User: The target is a D-isomer specific 2-hydroxyacid dehydrogenase catalytic domain-containing protein from Pseudomonadota: MYITVIDNARFPDTVEFPMLKAAKYGWQEYPQLTPEQIGENCWRTHIIITLGTELPAEVLAKLPMLKLVIEARAGLVDLETAVARGIAVSRMPEGLGCSHFCKEAVETIDDFMAGKVRHRLV

The starting design is a nanobody: QVQLQESGGGLVQPGGSLRLSCTASESISSFSRMGWYRQISGKERELVARIETEDGQLDYSDSVKGRFTITRDNTKNTVYLQMNSLKRGDTAVYYCNASNQLTGVKVHIWGQGTQVTVSS

The predicted pose of the binder on its target:
């Protein structure tokens, strides 16, 4: 299971995502990926965390293994494309501080690996 | 897609030894760090031993210094953990980790883990 944070520059350098409870996984974080770089760096990614970068239909089309998107706010993910491709989308609660967001996102991923989708929008 | 495979875990008596192996599916020279973490039941994963790939610099937790030795074989894409003088407190799941940390870019790859049980 591969997880990618596509835009960690949106959070302070001092904020970290906790480790997952899952035994085996790959984790990548980038400061900010362009649409082309998302295709290049995430084509094997199963779970994307976006802190504010949009994932329109043409970007999602480059991501054949994507199963879950965790979005920090409304309007980042093309929901029609996600539904058509069976990609789950979880939207984190509004108003979370950065550290609280990171903990909640990791818990959402742990749930997803256990067959549960926390905060599921689609 | 890089995968790590651990082996060498098992049941051993106090004072005994084990050697753990971690083989990567791709060249380990593409990572800046290779290492071993462990998770004692009910606790978070903690660093045990780490080697910097470029210069070979070593980092050991205080609890294992003098007893554990990390080594690598780049030609086999393998990192080893020699564990001597094992104690009951070393009972844990041991995870191999490969990582990079450049400005803003963070990568961590984890293996499945191998159980080490120190019991009489």
């Amino acid at each position: 299971m591969y997880i990618t944070v596509i835009d960690n520059a949106r959070f302070p350098d001092t904020v970290e995502f906790p480790m997952l409870k899952a035994a085996k996984y790959g984790w990548q974080e980038y400061p900010q990926l362009t649409p082309e770089q998302i295709g290049e760096n995430c084509w094997r990614t199963h779970i994307i965390i976006t802190l504010g970068t949009e994932l329109p239909a043409e970007v999602l089309a480059k991501l054949p293994m994507l199963k879950l998107v965790i979005e920090a706010r409304a309007g980042l993910v093309d929901l029609e494309t996600a539904v058509a491709r069976g990609i789950a989308v979880s939207r984190m609660p509004e108003g979370l501080g950065c550290s609280h967001f990171c903990k909640e996102a990791v818990e959402t991923i742990d749930d997803f690996m256990a067959g549960k989708v926390r905060h599921r929008l689609v | 897609q890089v995968q790590l495979q651990e082996s060498g875990g098992g049941l051993v008596q106090p004072g005994g030894s084990l050697r753990l192996s971690c083989t990567a599916s791709e060249s380990i020279s593409s990572f800046s760090r290779m290492g071993w973490y462990r998770q004692i039941s009910g606790k978070e994963r903690e660093l045990v031993a780490r080697i910097e790939t470029e210069d070979g610099q070593l980092d050991y937790s205080d609890s294992v210094k003098g007893r554990f030795t990390i080594t690598r074989d780049n030609t086999k894409n393998t990192v080893y953990l020699q564990m001597n003088s094992l104690k009951r407190g070393d009972t844990a799941v041991y995870y191999c980790n490969a990582s990079n940390q450049l400005t803003g870019v963070k990568v961590h790859i984890w293996g499945q883990g191998t159980q080490v049980t120190v019991s009489s």

How does it sit?

Expert: Every structure and effect here comes from a prediction model, with no binding measured. Residues are numbered sequentially along each chain, not by an antibody scheme.

The binder's CDR3 runs alongside a target strand. Binder K106, H108 and framework W110 make backbone-to-backbone hydrogen bonds with target E29, W27 and Y25, respectively. Binder G104 hydrogen-bonds through its backbone to target N8, and V105 rests against target Y30 and P31. In the framework, R45, Y95 and W110 cover target M19, A22, A23 and Y25, while Q1 and V2 meet target Y2.

User: True or false: V107F would boost the binder's affinity for the target.

Expert: False; predicted affinity goes down. The CDR3 valine only grazes target W27, and phenylalanine merely brushes W27 and Q28. Binder H108 gains contact with target W27, but binder V2 loses its backbone hydrogen bond to target Y2. The ring may shift the binder without finding a useful seat.

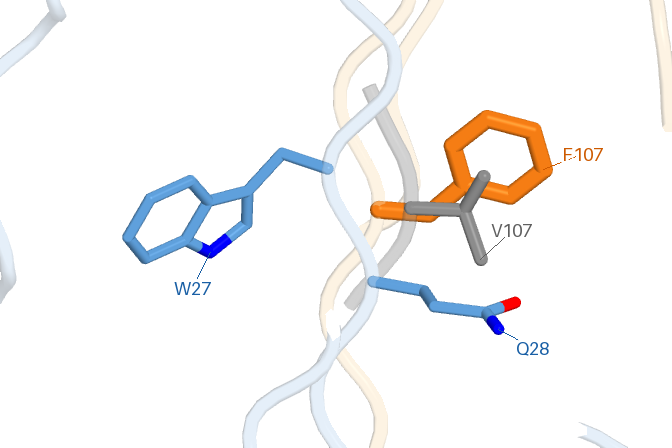
V107F near target W27 and Q28, with the old side chain in gray, the new one in orange and target residues in blue. In every panel, a dashed line is a polar contact in that particular model; the text goes by what most predictions agree on, which may be fewer bonds.

User: True or false: the E26S, K106D, I109F variant binds less tightly than the best design so far.

Expert: True, it is predicted to bind far less tightly, with no reliable placement on the target. Binder E26, in CDR1, has no lasting contact, and I109 only skims the target. Aspartate at 106 could repel target E29, where lysine offers an opposite charge, but the three mutations cannot be separated.

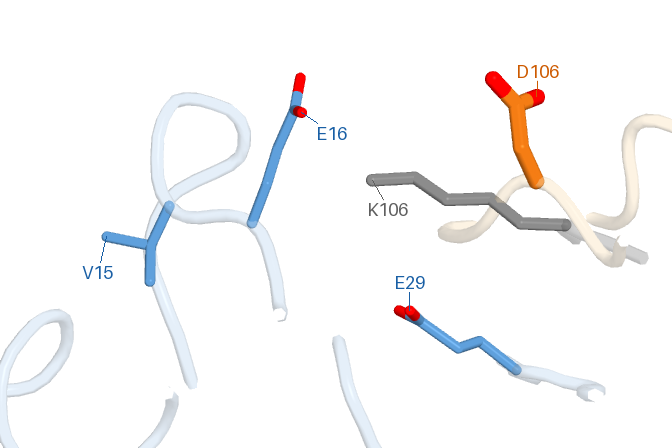
K106D overlaid on the earlier design's pose, with target V15, E16 and E29.

User: Should I expect K106R to boost binding?

Expert: No, expect a decline. Arginine keeps lysine's backbone pairing and side-chain contact with target E29, adding a salt bridge to it and a hydrogen bond to the backbone of target D13. However, binder V2 loses its bond to target Y2. Local gains may come at the expense of the overall fit.

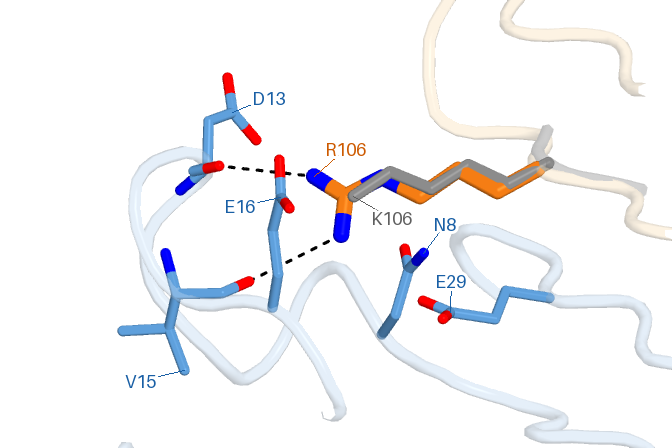
K106R with target N8, D13, V15, E16 and E29.

User: How is the thermodynamic favourability of binding affected by T103I?

Expert: It is essentially unaffected in the prediction. Threonine and isoleucine both just brush target P31, so this CDR3 position seems too peripheral for extra hydrophobicity to matter. The starting design stays.

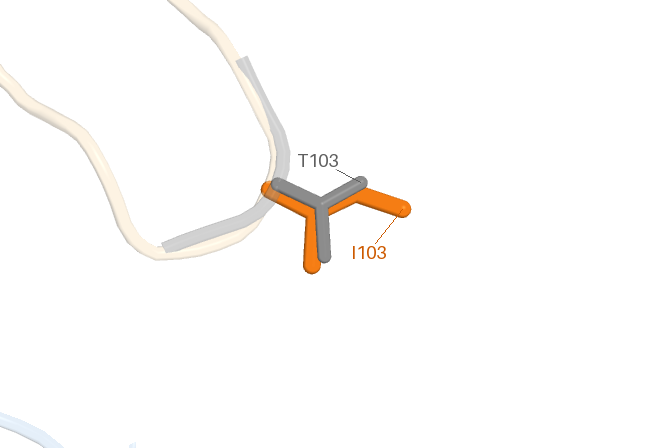
T103I, with no target residue close enough to draw.

User: Tell me if G104V compromises binding.

Expert: Yes, predicted binding is compromised. Valine leans on target P31 but gives up glycine's backbone hydrogen bond to target N8. Glycine can adopt backbone angles that a branched residue resists, which may be what that bond requires.

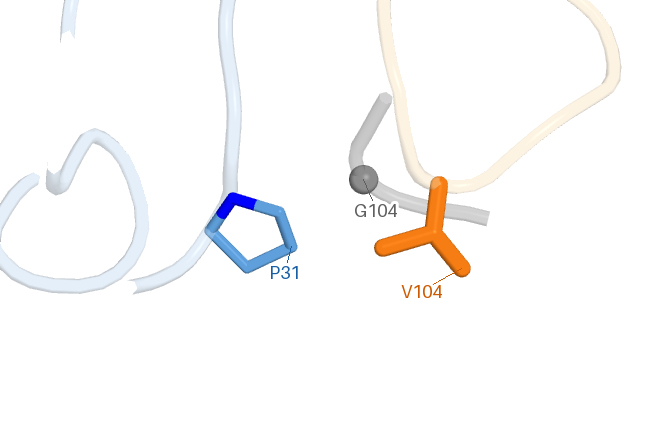
G104V beside target P31.

User: Please excuse the basic question, but what do G104A, V105F and V107D together do to affinity?

Expert: They sharply reduce predicted affinity, leaving the binding position uncertain. The set removes the glycine by target N8, enlarges the valine against target Y30 and P31, and puts a charge near target W27. Any of these could contribute.

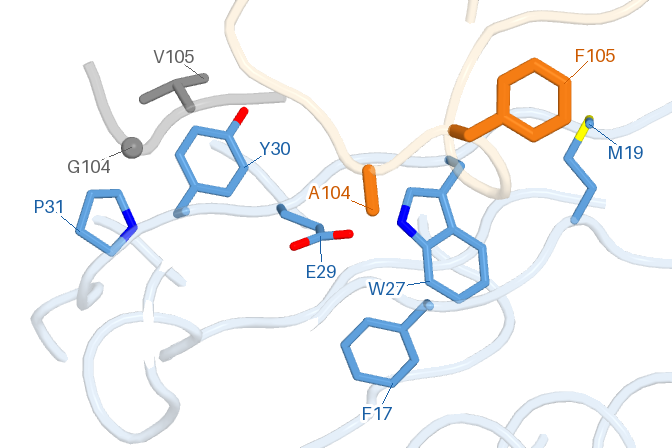
G104A and V105F overlaid on the earlier design's pose, with target residues including W27, E29, Y30 and P31.

User: True or false: H108S would boost affinity for the target.

Expert: True, computed affinity goes up, and this becomes the best design so far. Serine keeps the same backbone pairing with target W27 as histidine, so that contact does not explain the gain. A smaller side chain may let the strands settle together more easily.

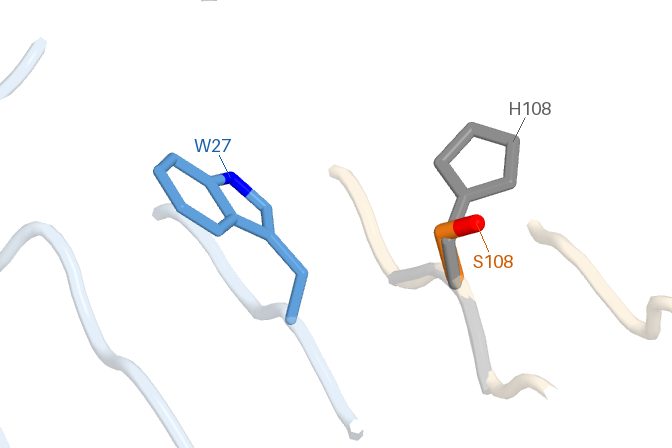
H108S beside target W27.

User: True or false: adding V107L gives a variant that binds less tightly than the best design so far.

Expert: False; predicted binding is roughly equal. Leucine, like valine, only lightly meets target W27 and Q28. The design with H108S alone carries forward.

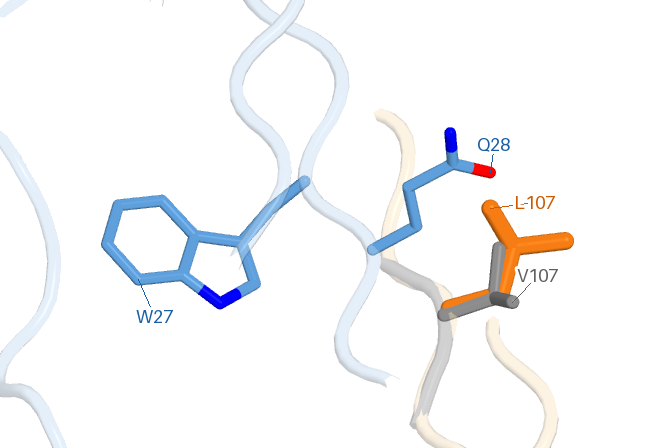
V107L near target W27 and Q28.

User: Should I expect G104K, V105R and K106T together to boost binding?

Expert: No, expect a steep decline, with no dependable bound arrangement. In the best design so far, G104 lies loosely by target N8 and E29 to P31, V105 rests on target Y30, and K106 pairs with target E29. Long, charged side chains at 104 and 105 may crowd this stretch, though losing the lysine at 106 could matter too.

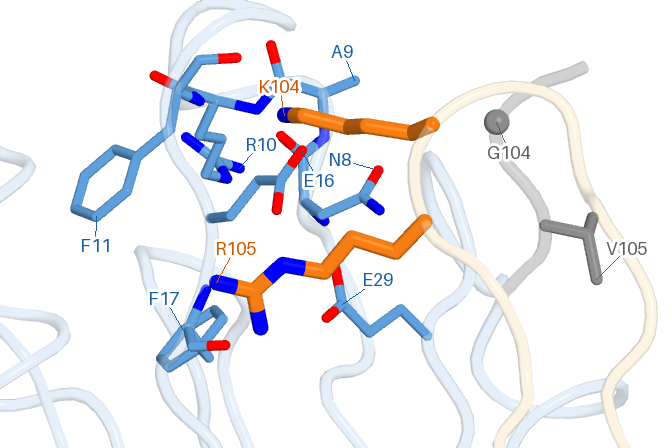
G104K and V105R overlaid on the earlier design's pose, with target residues including N8, E16, F17 and E29.

User: How is the favourability of binding affected by G104Y, V105L and K106L?

Expert: It goes down greatly in the model, which cannot place this candidate with confidence. The same three binder positions now receive largely hydrophobic side chains. Tyrosine may be too bulky for the glycine's place, and leucine cannot complement the charge of target E29, but neither is tested alone.

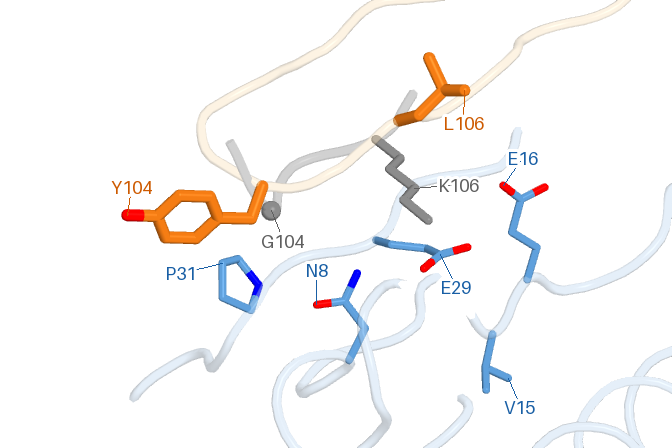
K106L and G104Y overlaid on the earlier design's pose, with target N8, V15, E16, E29 and P31.

User: Tell me if E54K compromises binding.

Expert: No, predicted binding is intact and about level. This CDR2 position makes no consistent target contact with either charge, which probably explains the indifference. The mutation is not kept.

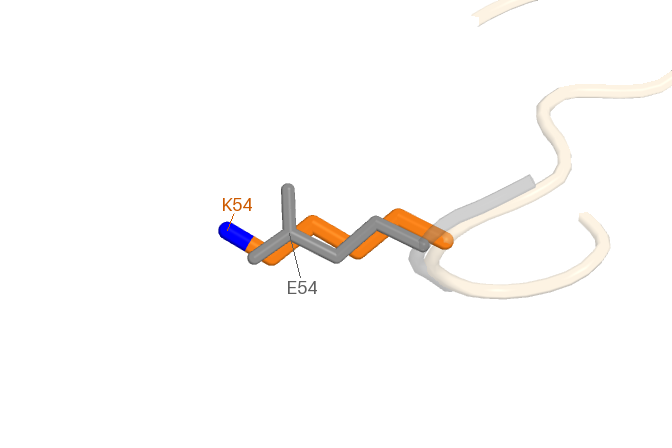
E54K, with no target residue near enough to show.

User: What do V105D, K106N and I109M together do to affinity?

Expert: They reduce it greatly in the prediction, and no trustworthy complex emerges. Aspartate replaces a hydrophobic contact with target Y30, and asparagine removes the positive charge beside target E29. Binder I109 has only glancing contacts to lose. Those first two changes look unfavourable, but their shares are unknown.

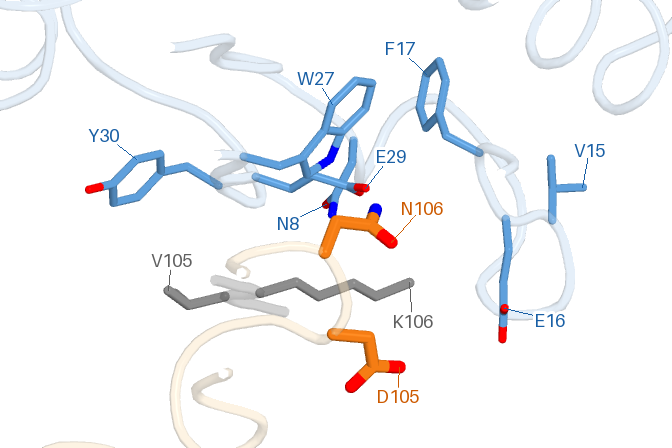
K106N and V105D overlaid on the earlier design's pose, with target residues including N8, W27, E29 and Y30.

User: True or false: T103S, G104L and V105W together would boost affinity.

Expert: False; predicted affinity falls a long way, and the docking is unresolved. Binder T103 scarcely reaches target P31, so the likelier trouble is the combined bulk of leucine and tryptophan near target Y30.

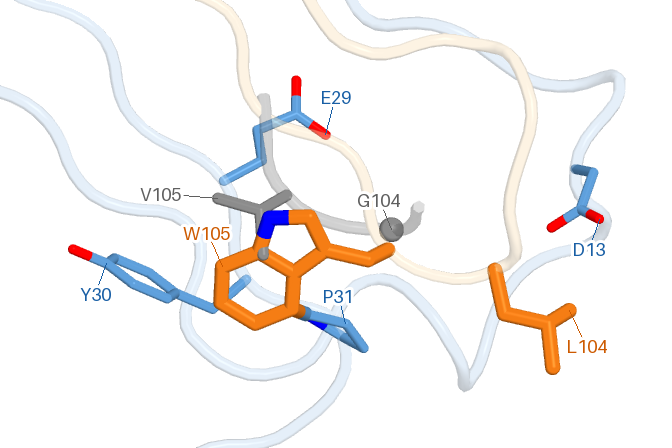
V105W and G104L with target D13, E29, Y30 and P31.

User: True or false: the S32N, T103N, V107L variant binds less tightly than the best design so far.

Expert: False; it is predicted to bind more tightly, and all three mutations carry forward with H108S. Binder position 32, in CDR1, still has no persistent contact, and 103 still grazes target P31. L107 now sits firmly against target Q28, where valine makes only light contact. Since V107L alone leaves the prediction level, the gain belongs to the combination.

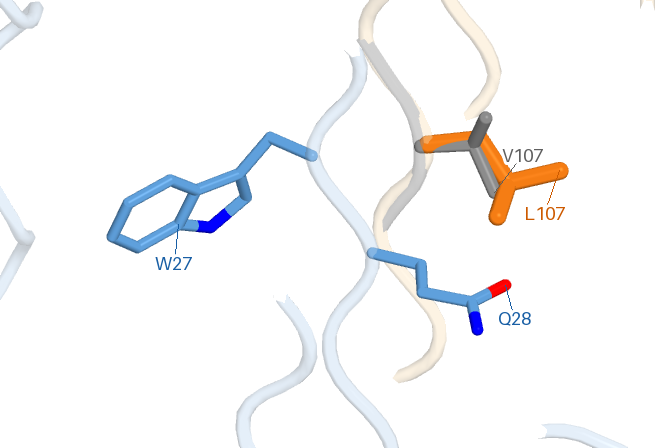
V107L in this candidate, with target W27 and Q28.

User: Should I expect V105L to boost binding?

Expert: No, expect a decline. Both residues rest against target Y30, so the contacts offer no clear explanation. The shorter, beta-branched valine may suit this stretch of backbone better, and it stays.

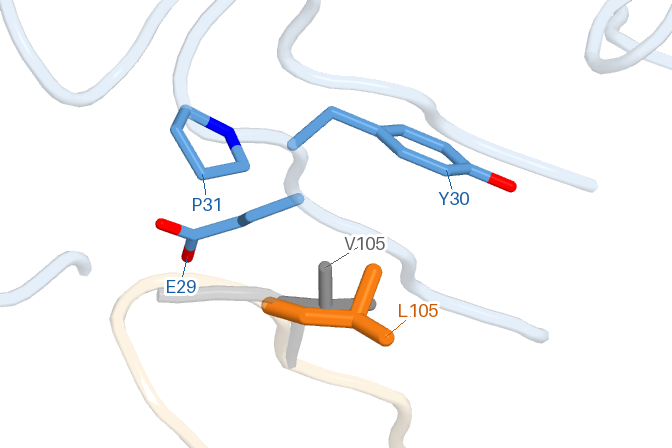
V105L with target E29, Y30 and P31.

User: Which design is best overall?

Expert: The one carrying S32N, T103N, V107L and H108S. It is predicted to bind far better than the start, with moderate confidence in the modelled interface.

Its sequence is: QVQLQESGGGLVQPGGSLRLSCTASESISSFNRMGWYRQISGKERELVARIETEDGQLDYSDSVKGRFTITRDNTKNTVYLQMNSLKRGDTAVYYCNASNQLNGVKLSIWGQGTQVTVSS

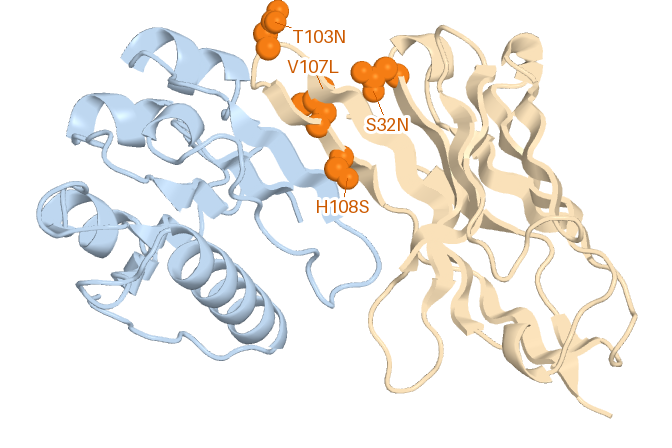
The final complex, with the target in pale blue, the binder in pale orange and side chains that differ from the start as orange spheres.

User: What does this target want from a binder?

Expert: The predictions favor backbone pairing of binder 106, 108 and 110 with target E29, W27 and Y25. They prefer glycine at binder 104 by target N8, compact valine at 105 against target Y30, lysine over arginine at 106, and small serine over histidine at 108. Leucine at 107 fits against target Q28 when accompanied by N32 and N103.

Binder R45, Y95 and W110 hold the patch around target M19 and A23, and Q1 meets target Y2, though no alternatives are tested there. The predictions argue against added bulk at binder 104 and 105, phenylalanine at 107, and replacing several residues from 104 to 106 at once, which loses a reliable binding position in every such candidate.